# Side-chain replacements in a nanobody against an HTH cro/C1-type domain-containing protein

The starting design is a 117-residue nanobody that is modelled against an HTH cro/C1-type domain-containing protein through its three CDR loops and adjoining framework. All structures and binding effects described here come from structure prediction, not laboratory measurement.

Target sequence: MDWQKLLKEIYASGLTQKEMAKKLGVSQPWVNAVLQGRRGKKVSFDIGMAIKSLHETVKVKKIKQITYE

Starting nanobody: QVQLQESGGGLVQAGGSLRLSCKASGITLSRYTTTWYRQAPGKERELVALITPSGRTFTVDSVKGRFTISRDNVQNTVYLEMNNLKPEDTAVYYCNAELIGTFEEYWGQGTQVTVSS

Backbone model:
């Protein structure tokens, strides 16, 4: 699982790194370190599930925007 | 057919500047997240900078303050302005365009940047 790519896509949806951290239950520096490529080759099960869940949420919202434009 | 064409690479002395261009055809980059990646020999490809459809940017710390990503919607081109170049910036630079929330992703062929000491 490429966690940097998933976080990149969540960031691109419009969330700030602070908002991402809050929703994922991690620190903002942790989010930044993964986006930077310094961390995130492995993540805990709970954090991984939170990333996948948030990513799916922003993916569904973006698809709905494309469909209704 | 969709194409991303990088240009602007070359050989430059340390401290010098280059501007990379990623010109798109077949898609409108203002609807995509455009990312510059780079890959040095024997190393993994790494994210350098990105720009979102709304114009928000992210730049990795190692190049922050030296590199600036921007988009010209009229020219359908994304730029990477690189200043104060260092030998460790030597790599092939790739342009990537992704429509978030889909499987739609495109890559350019890459442009070589070589920084001599």

Numbering is sequential along each chain and follows no antibody scheme. The nanobody lies along the target helix bearing Lys5, Lys8, Glu9, Tyr11 and Ala12. Its Thr35, Tyr37 and Glu98 make polar contacts with Lys8, Glu105 pairs with Lys5, and Arg56 reaches the loop after the helix. To one side, its Phe58, Val60 and Asp61 meet target Gln36, with Asp61 also pairing with Arg38.

Every replacement is in the nanobody. Each mutant is built on and compared with the working design, the best obtained up to that point.

## 1. Arg56Leu

With Arg56Leu in CDR2, predicted binding is reduced. Arginine hydrogen-bonds to the backbone of target Tyr11, Gly14 and Leu15, whereas the mutant cannot be placed reliably. Leucine has no side-chain donor, so it probably cannot satisfy the carbonyls exposed where the helix ends.

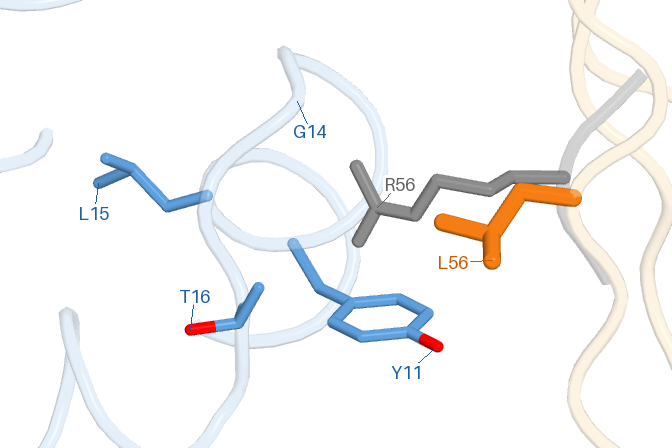
Arg56Leu near target Tyr11, Gly14, Leu15 and Thr16, with the old side chain gray, the new one orange and target residues blue. Throughout, dashed lines are the polar contacts of just the one model drawn; a bond that most other predictions lack is treated as absent in the text.

## 2. Gly101Asp

Gly101Asp in CDR3 leaves predicted binding essentially unchanged. Glycine grazes target Lys59 and Ile63, while aspartate rests against Lys62. An acid seems suited to this lysine-rich helix, but no salt bridge appears, and the replacement is not kept.

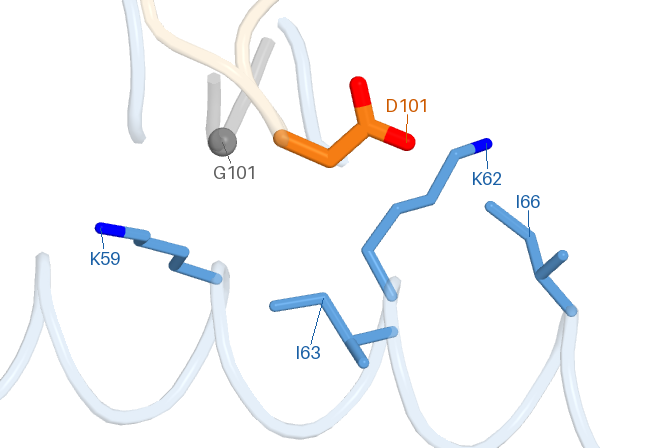
Gly101Asp beside target Lys59, Lys62, Ile63 and Ile66.

## 3. Ser54Asp + Asn96Gln + Gly101Asp

The modelled interface improves greatly with Ser54Asp + Asn96Gln + Gly101Asp, which becomes the working design. Position 54 in CDR2 has no stable target contact before or after. In CDR3, Asn96 only brushes target Lys8, whereas the longer Gln96 hydrogen-bonds to it, and Asp101 now lies against Ile66.

Nanobody Thr52 gains contact with target Tyr11, and Phe103 with Glu9 and His55, while Arg56 loses its bond to Leu15 and Phe58 leaves Tyr11. Since Gly101Asp alone was neutral, the new bond to Lys8 is a plausible contributor, though it is not tested separately.

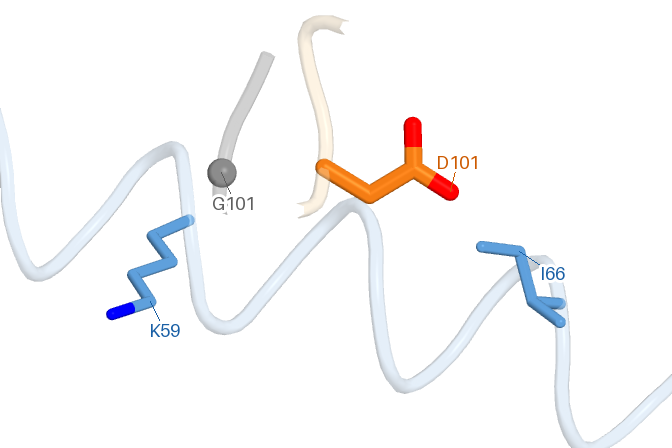
Gly101Asp with target Lys59 and Ile66.

## 4. Thr57Ile + Glu98Asn + Glu105Trp

Thr57Ile + Glu98Asn + Glu105Trp is far inferior by the score and is discarded. In the working design, the backbone of CDR2 Thr57 bonds to target Tyr11. In CDR3, Glu98 forms salt bridges with Lys5 and Lys8, and Glu105 with Lys5. The mutant has no dependable pose. Removing both acids from this basic patch may be responsible, but the replacements cannot be separated.

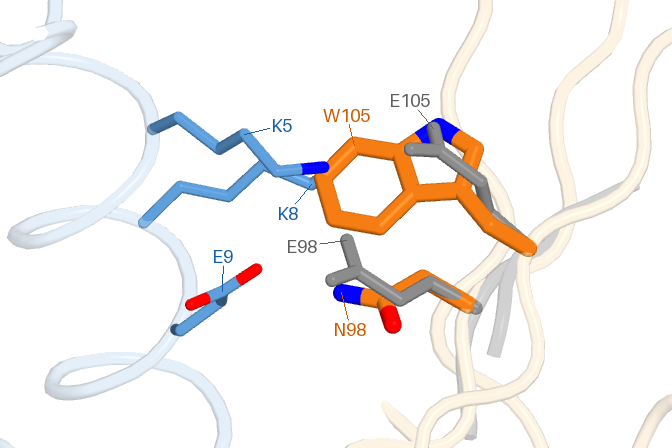
Glu98Asn and Glu105Trp laid onto the earlier design's pose, near target Lys5, Lys8 and Glu9.

## 5. Thr33Leu + Asp101Glu

Thr33Leu + Asp101Glu improves predicted binding and is carried forward. In CDR1, Thr33 contacts only target Ala12, whereas leucine also covers Lys8 and Glu9. In CDR3, Glu101 adds Lys62 to the existing Ile66 contact, and nanobody Arg56 regains its bond to Leu15. Both larger side chains probably bury more surface, including the nonpolar stems of charged residues, although their shares are unknown.

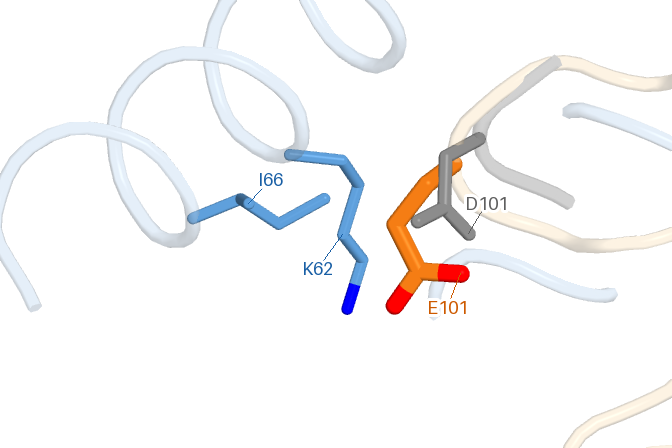
Asp101Glu against target Lys62 and Ile66.

## 6. Thr57Lys

The score is about level after Thr57Lys in CDR2, so threonine stays. Its contact with target Tyr11 is marginal in the current model, while Lys57 makes a backbone hydrogen bond there. That bond needs no particular side chain, which may explain the tolerance.

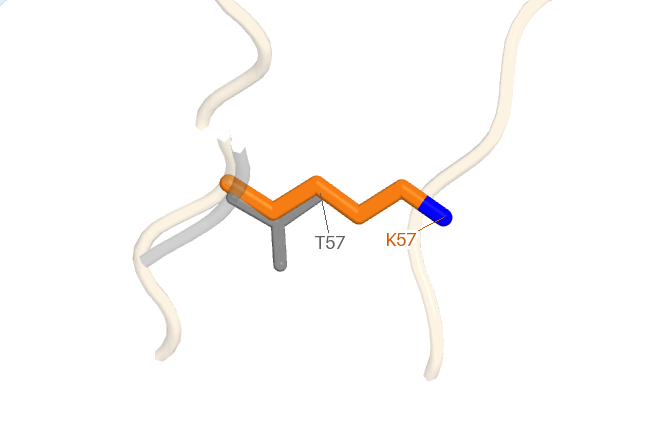
Thr57Lys, with no target residue close enough to be drawn.

## 7. Phe58Thr + Glu101Thr

Under Phe58Thr + Glu101Thr the modelled interface deteriorates sharply, and neither replacement is retained. Phe58 in CDR2 lies against target Leu35 and Gln36, but threonine only skims Tyr11 and Gln17. Nanobody Asp61 loses a hydrogen bond to Gln36, although the backbone of Thr59 gains one. Thr101 preserves the contacts with Lys62 and Ile66, so suspicion falls mainly on the lost aromatic surface.

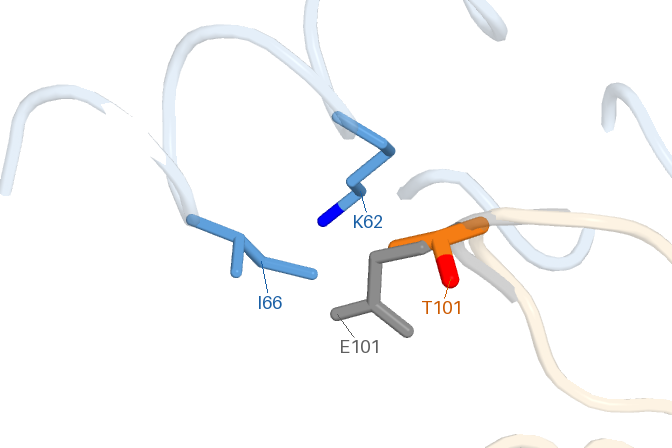
Glu101Thr alongside target Lys62 and Ile66.

## 8. Thr52Arg + Glu101Gly + Glu105Asp

Predicted binding is much reduced by Thr52Arg + Glu101Gly + Glu105Asp, and the mutant is dropped. Thr52 in CDR2 sits against target Tyr11 and Ala12. Arginine keeps those contacts, reaches Gly14 and bonds to the backbone of Tyr11 and Leu15. Nanobody Arg56 meanwhile loses its hold on Tyr11 and Gly14, suggesting that the arginines compete for one site. Gly101 also gives up Lys62 and Ile66, while Asp105 retains the salt bridge to Lys5.

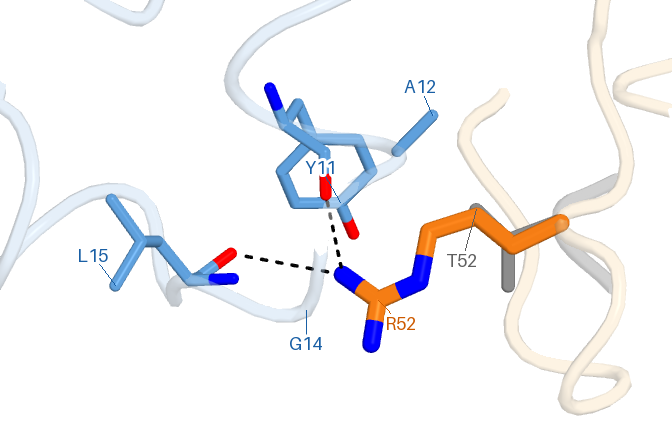
Thr52Arg near target Tyr11, Ala12, Gly14 and Leu15.

## 9. Leu33Gln + Thr35Val + Phe103Leu

Leu33Gln + Thr35Val + Phe103Leu proves markedly inferior by the score and is set aside. Gln33 bonds to the backbone of target Lys8 and still touches Ala12, but covers less of the helix than leucine. Val35 in CDR1 lacks the hydroxyl that bonded to Lys8, and nanobody Tyr37, Leu50 and Gln96 also lose their contacts with that lysine. In CDR3, Leu103 retains His55 but not Glu9 or Lys59. Disruption around Lys8 is a likely, though unisolated, cause.

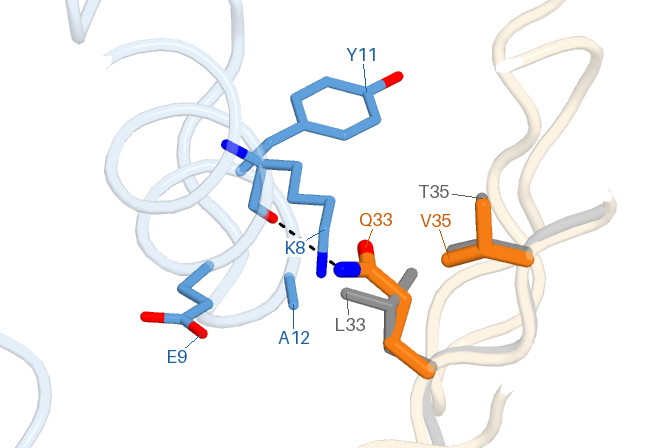
Leu33Gln and Thr35Val facing target Lys8, Glu9, Tyr11 and Ala12.

## 10. Glu98Asn

Glu98Asn makes no appreciable difference to predicted binding and is not adopted. Glutamate pairs with target Lys5 and Lys8 but lies close to the like-charged Glu9. Asparagine hydrogen-bonds to Glu9 instead, so relieved repulsion may offset the lost salt bridges. Nanobody Ile100 shifts from Ala12 toward His55, Val58 and Lys59, and Phe103 leaves Glu9 and His55. This replacement alone is therefore unlikely to explain mutant 4.

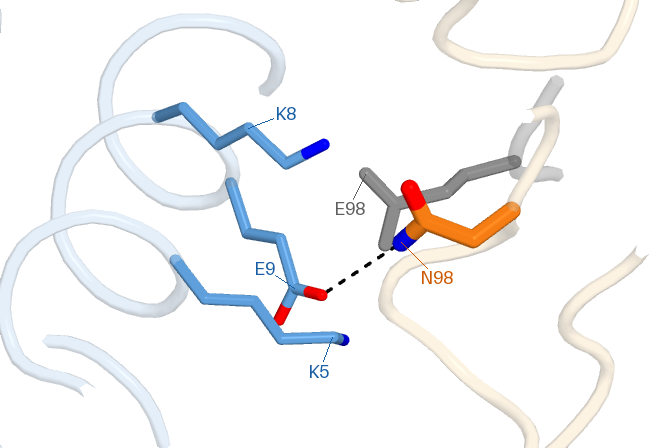
Glu98Asn among target Lys5, Lys8 and Glu9.

## 11. Phe103Arg

Phe103Arg in CDR3 is superior by the score and becomes the working design. Phenylalanine contacts target Glu9, His55 and Lys59. Arginine keeps Glu9 and His55 and adds a salt bridge to Glu9, despite approaching the positive Lys5. A long side chain with a polar tip may suit this charged surface better than an aromatic ring.

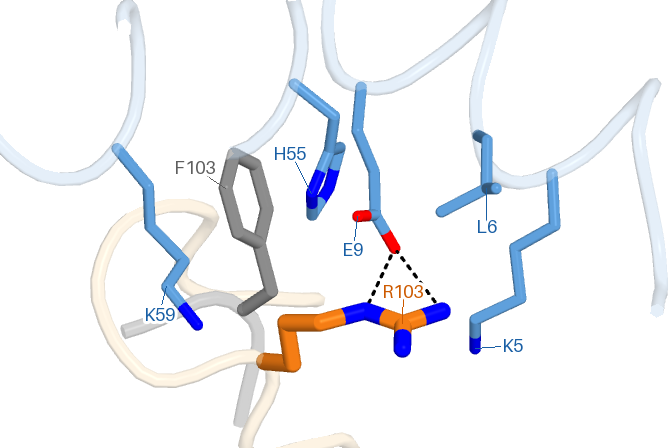
Phe103Arg with target Lys5, Leu6, Glu9, His55 and Lys59.

## 12. Thr35Glu + Arg56Gln + Glu105Tyr

The modelled interface deteriorates severely with Thr35Glu + Arg56Gln + Glu105Tyr, which is rejected. The original residues bond to target Lys8, the Tyr11 and Leu15 backbone, and Lys5, respectively. No trustworthy placement emerges for the mutant. Losing Arg56 was costly in mutant 1 and may be again, but crowding by Glu35 or loss of the Lys5 salt bridge could also contribute.

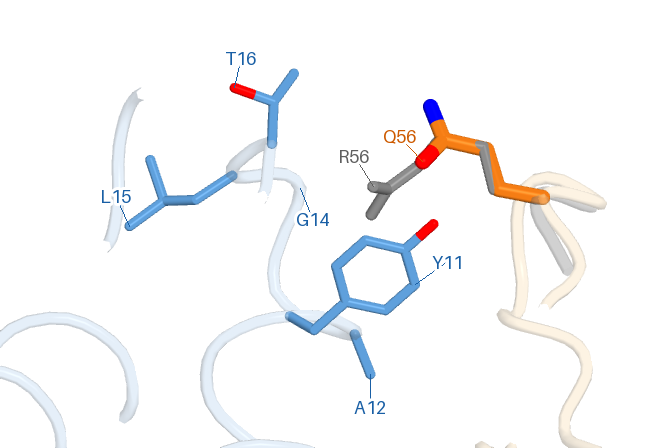
Arg56Gln laid onto the earlier design's pose, beside target Tyr11, Ala12, Gly14, Leu15 and Thr16.

## 13. Thr59Ile + Arg103Gln

Predicted binding holds roughly steady with Thr59Ile + Arg103Gln, and the working design stands. Position 59 in CDR2 only grazes target Gln36 with either side chain. Gln103 trades Glu9 and His55 for Lys59, and nanobody Ile100 loses Ser13. The salt bridge to Glu9 thus appears dispensable, perhaps because glutamine is also long and polar and avoids repulsion from Lys5.

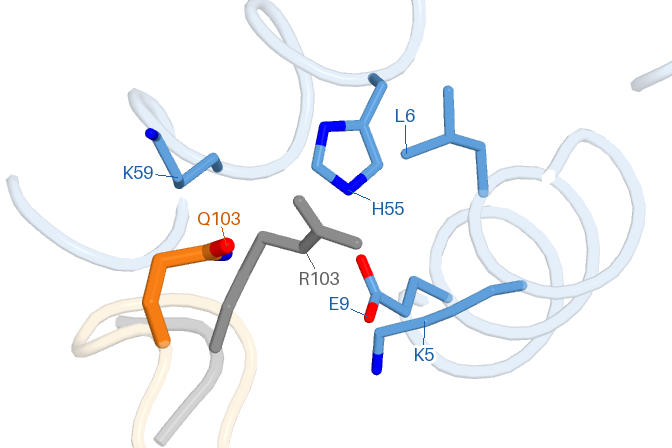
Arg103Gln near target Lys5, Leu6, Glu9, His55 and Lys59.

## 14. Leu50Asn + Glu98Lys + Arg103Gly

Leu50Asn + Glu98Lys + Arg103Gly greatly reduces predicted binding and is not pursued. Leu50 in CDR2 had rested against target Lys8 and Tyr11, Glu98 had paired with Lys5 and Lys8, and Arg103 with Glu9. The mutant's position is too uncertain to assign contacts. Lost nonpolar surface, a positive charge facing lysines and a missing side chain at 103 are all plausible causes.

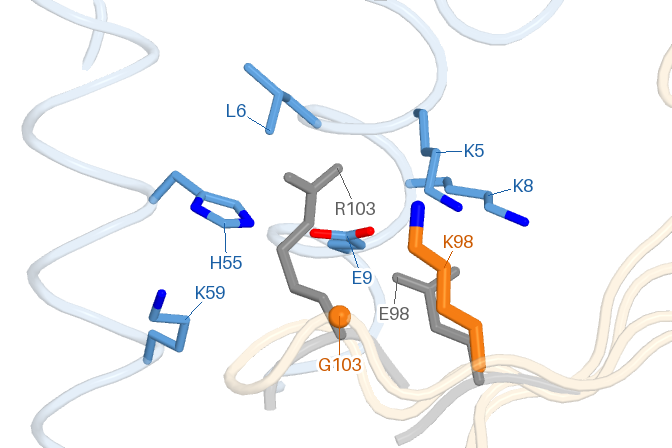
Glu98Lys and Arg103Gly laid onto the earlier design's pose, with target Lys5, Leu6, Lys8, Glu9, His55 and Lys59.

## 15. Thr35Asn + Glu101Asp + Arg103Asp

By the score, Thr35Asn + Glu101Asp + Arg103Asp is greatly inferior, so the working design is retained. Asn35 preserves the hydrogen bond to target Lys8 and nanobody Leu47 gains contact there, but Gln96 loses its bond and Ile100 leaves Ala12. Asp101 merely brushes Lys59 and Ile63, where glutamate covered Lys62, Ile63 and Ile66. Asp103 exchanges Glu9 and His55 for a salt bridge to Lys59. The shorter acids may lack the necessary reach, although neither is isolated.

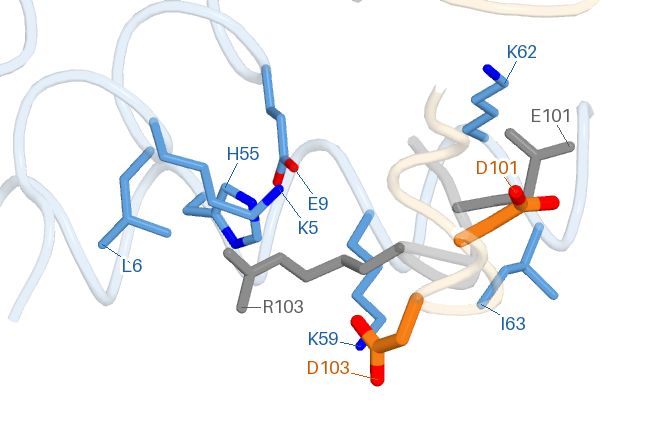
Glu101Asp and Arg103Asp with target Lys5, Leu6, Glu9, His55, Lys59, Lys62 and Ile63.

## 16. Leu33Gln + Leu50Gln + Glu101Val

Leu33Gln + Leu50Gln + Glu101Val causes a large deterioration in the modelled interface and is not kept. The leucines had covered target Lys8, Glu9, Tyr11 and Ala12, while Glu101 lay along Lys62, Ile63 and Ile66. The prediction settles on no convincing arrangement for the mutant. Polar amides probably fit the central helix poorly, but valine may share responsibility.

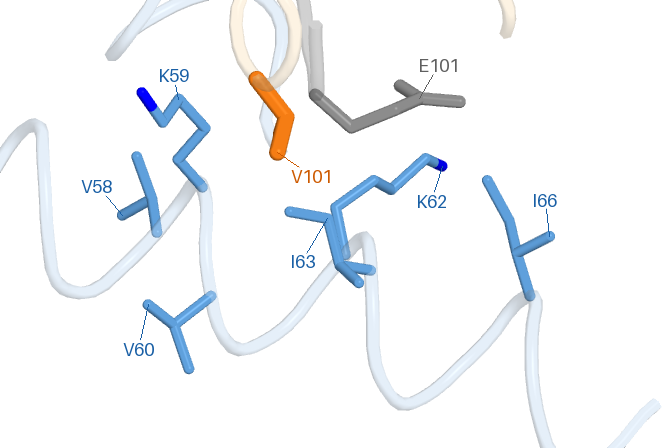
Glu101Val laid onto the earlier design's pose, near target Val58, Lys59, Val60, Lys62, Ile63 and Ile66.

## The resulting design

The best design overall is mutant 11, which differs from the start by Thr33Leu + Ser54Asp + Asn96Gln + Gly101Glu + Phe103Arg. Its interface is confidently modelled and far superior to the starting one by the score.

Final nanobody: QVQLQESGGGLVQAGGSLRLSCKASGITLSRYLTTWYRQAPGKERELVALITPDGRTFTVDSVKGRFTISRDNVQNTVYLEMNNLKPEDTAVYYCQAELIETREEYWGQGTQVTVSS

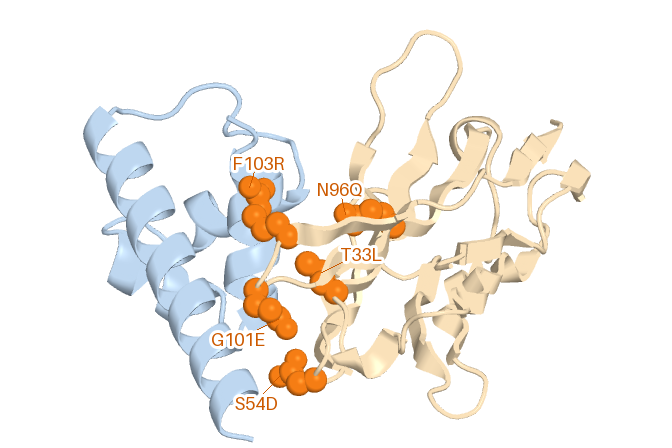
The whole final complex, with the target pale blue, the nanobody pale orange and side chains that differ from the start as orange spheres.

## What the target wants from a binder

The predictions favor a binder centred on the target helix running through Lys5 to Ala12. Lys8 is best met by hydrogen-bonding side chains, here Thr35, Tyr37 and Gln96, with Leu33 and Leu50 covering the nonpolar surface around it. Binder Glu105 supplies an acid for Lys5, while position 98 accepts glutamate or asparagine.

Beyond that helix, the models prefer binder Arg56 for the exposed target backbone, with a small neighbour at 52. They also favor aromatic Phe58 against target Leu35 and Gln36, supported by Asp61 at Gln36 and Arg38. In CDR3, they favor glutamate at 101, reaching Lys62 and Ile66, and a long polar residue at 103. Positions 57 and 59 appear permissive.

The clearest replacement to avoid is leucine at 56. Evidence from combined replacements also argues against polar residues at 33 and 50, valine at 35, a competing arginine at 52, a small residue at 58, lysine at 98, and shortened side chains at 101 and 103.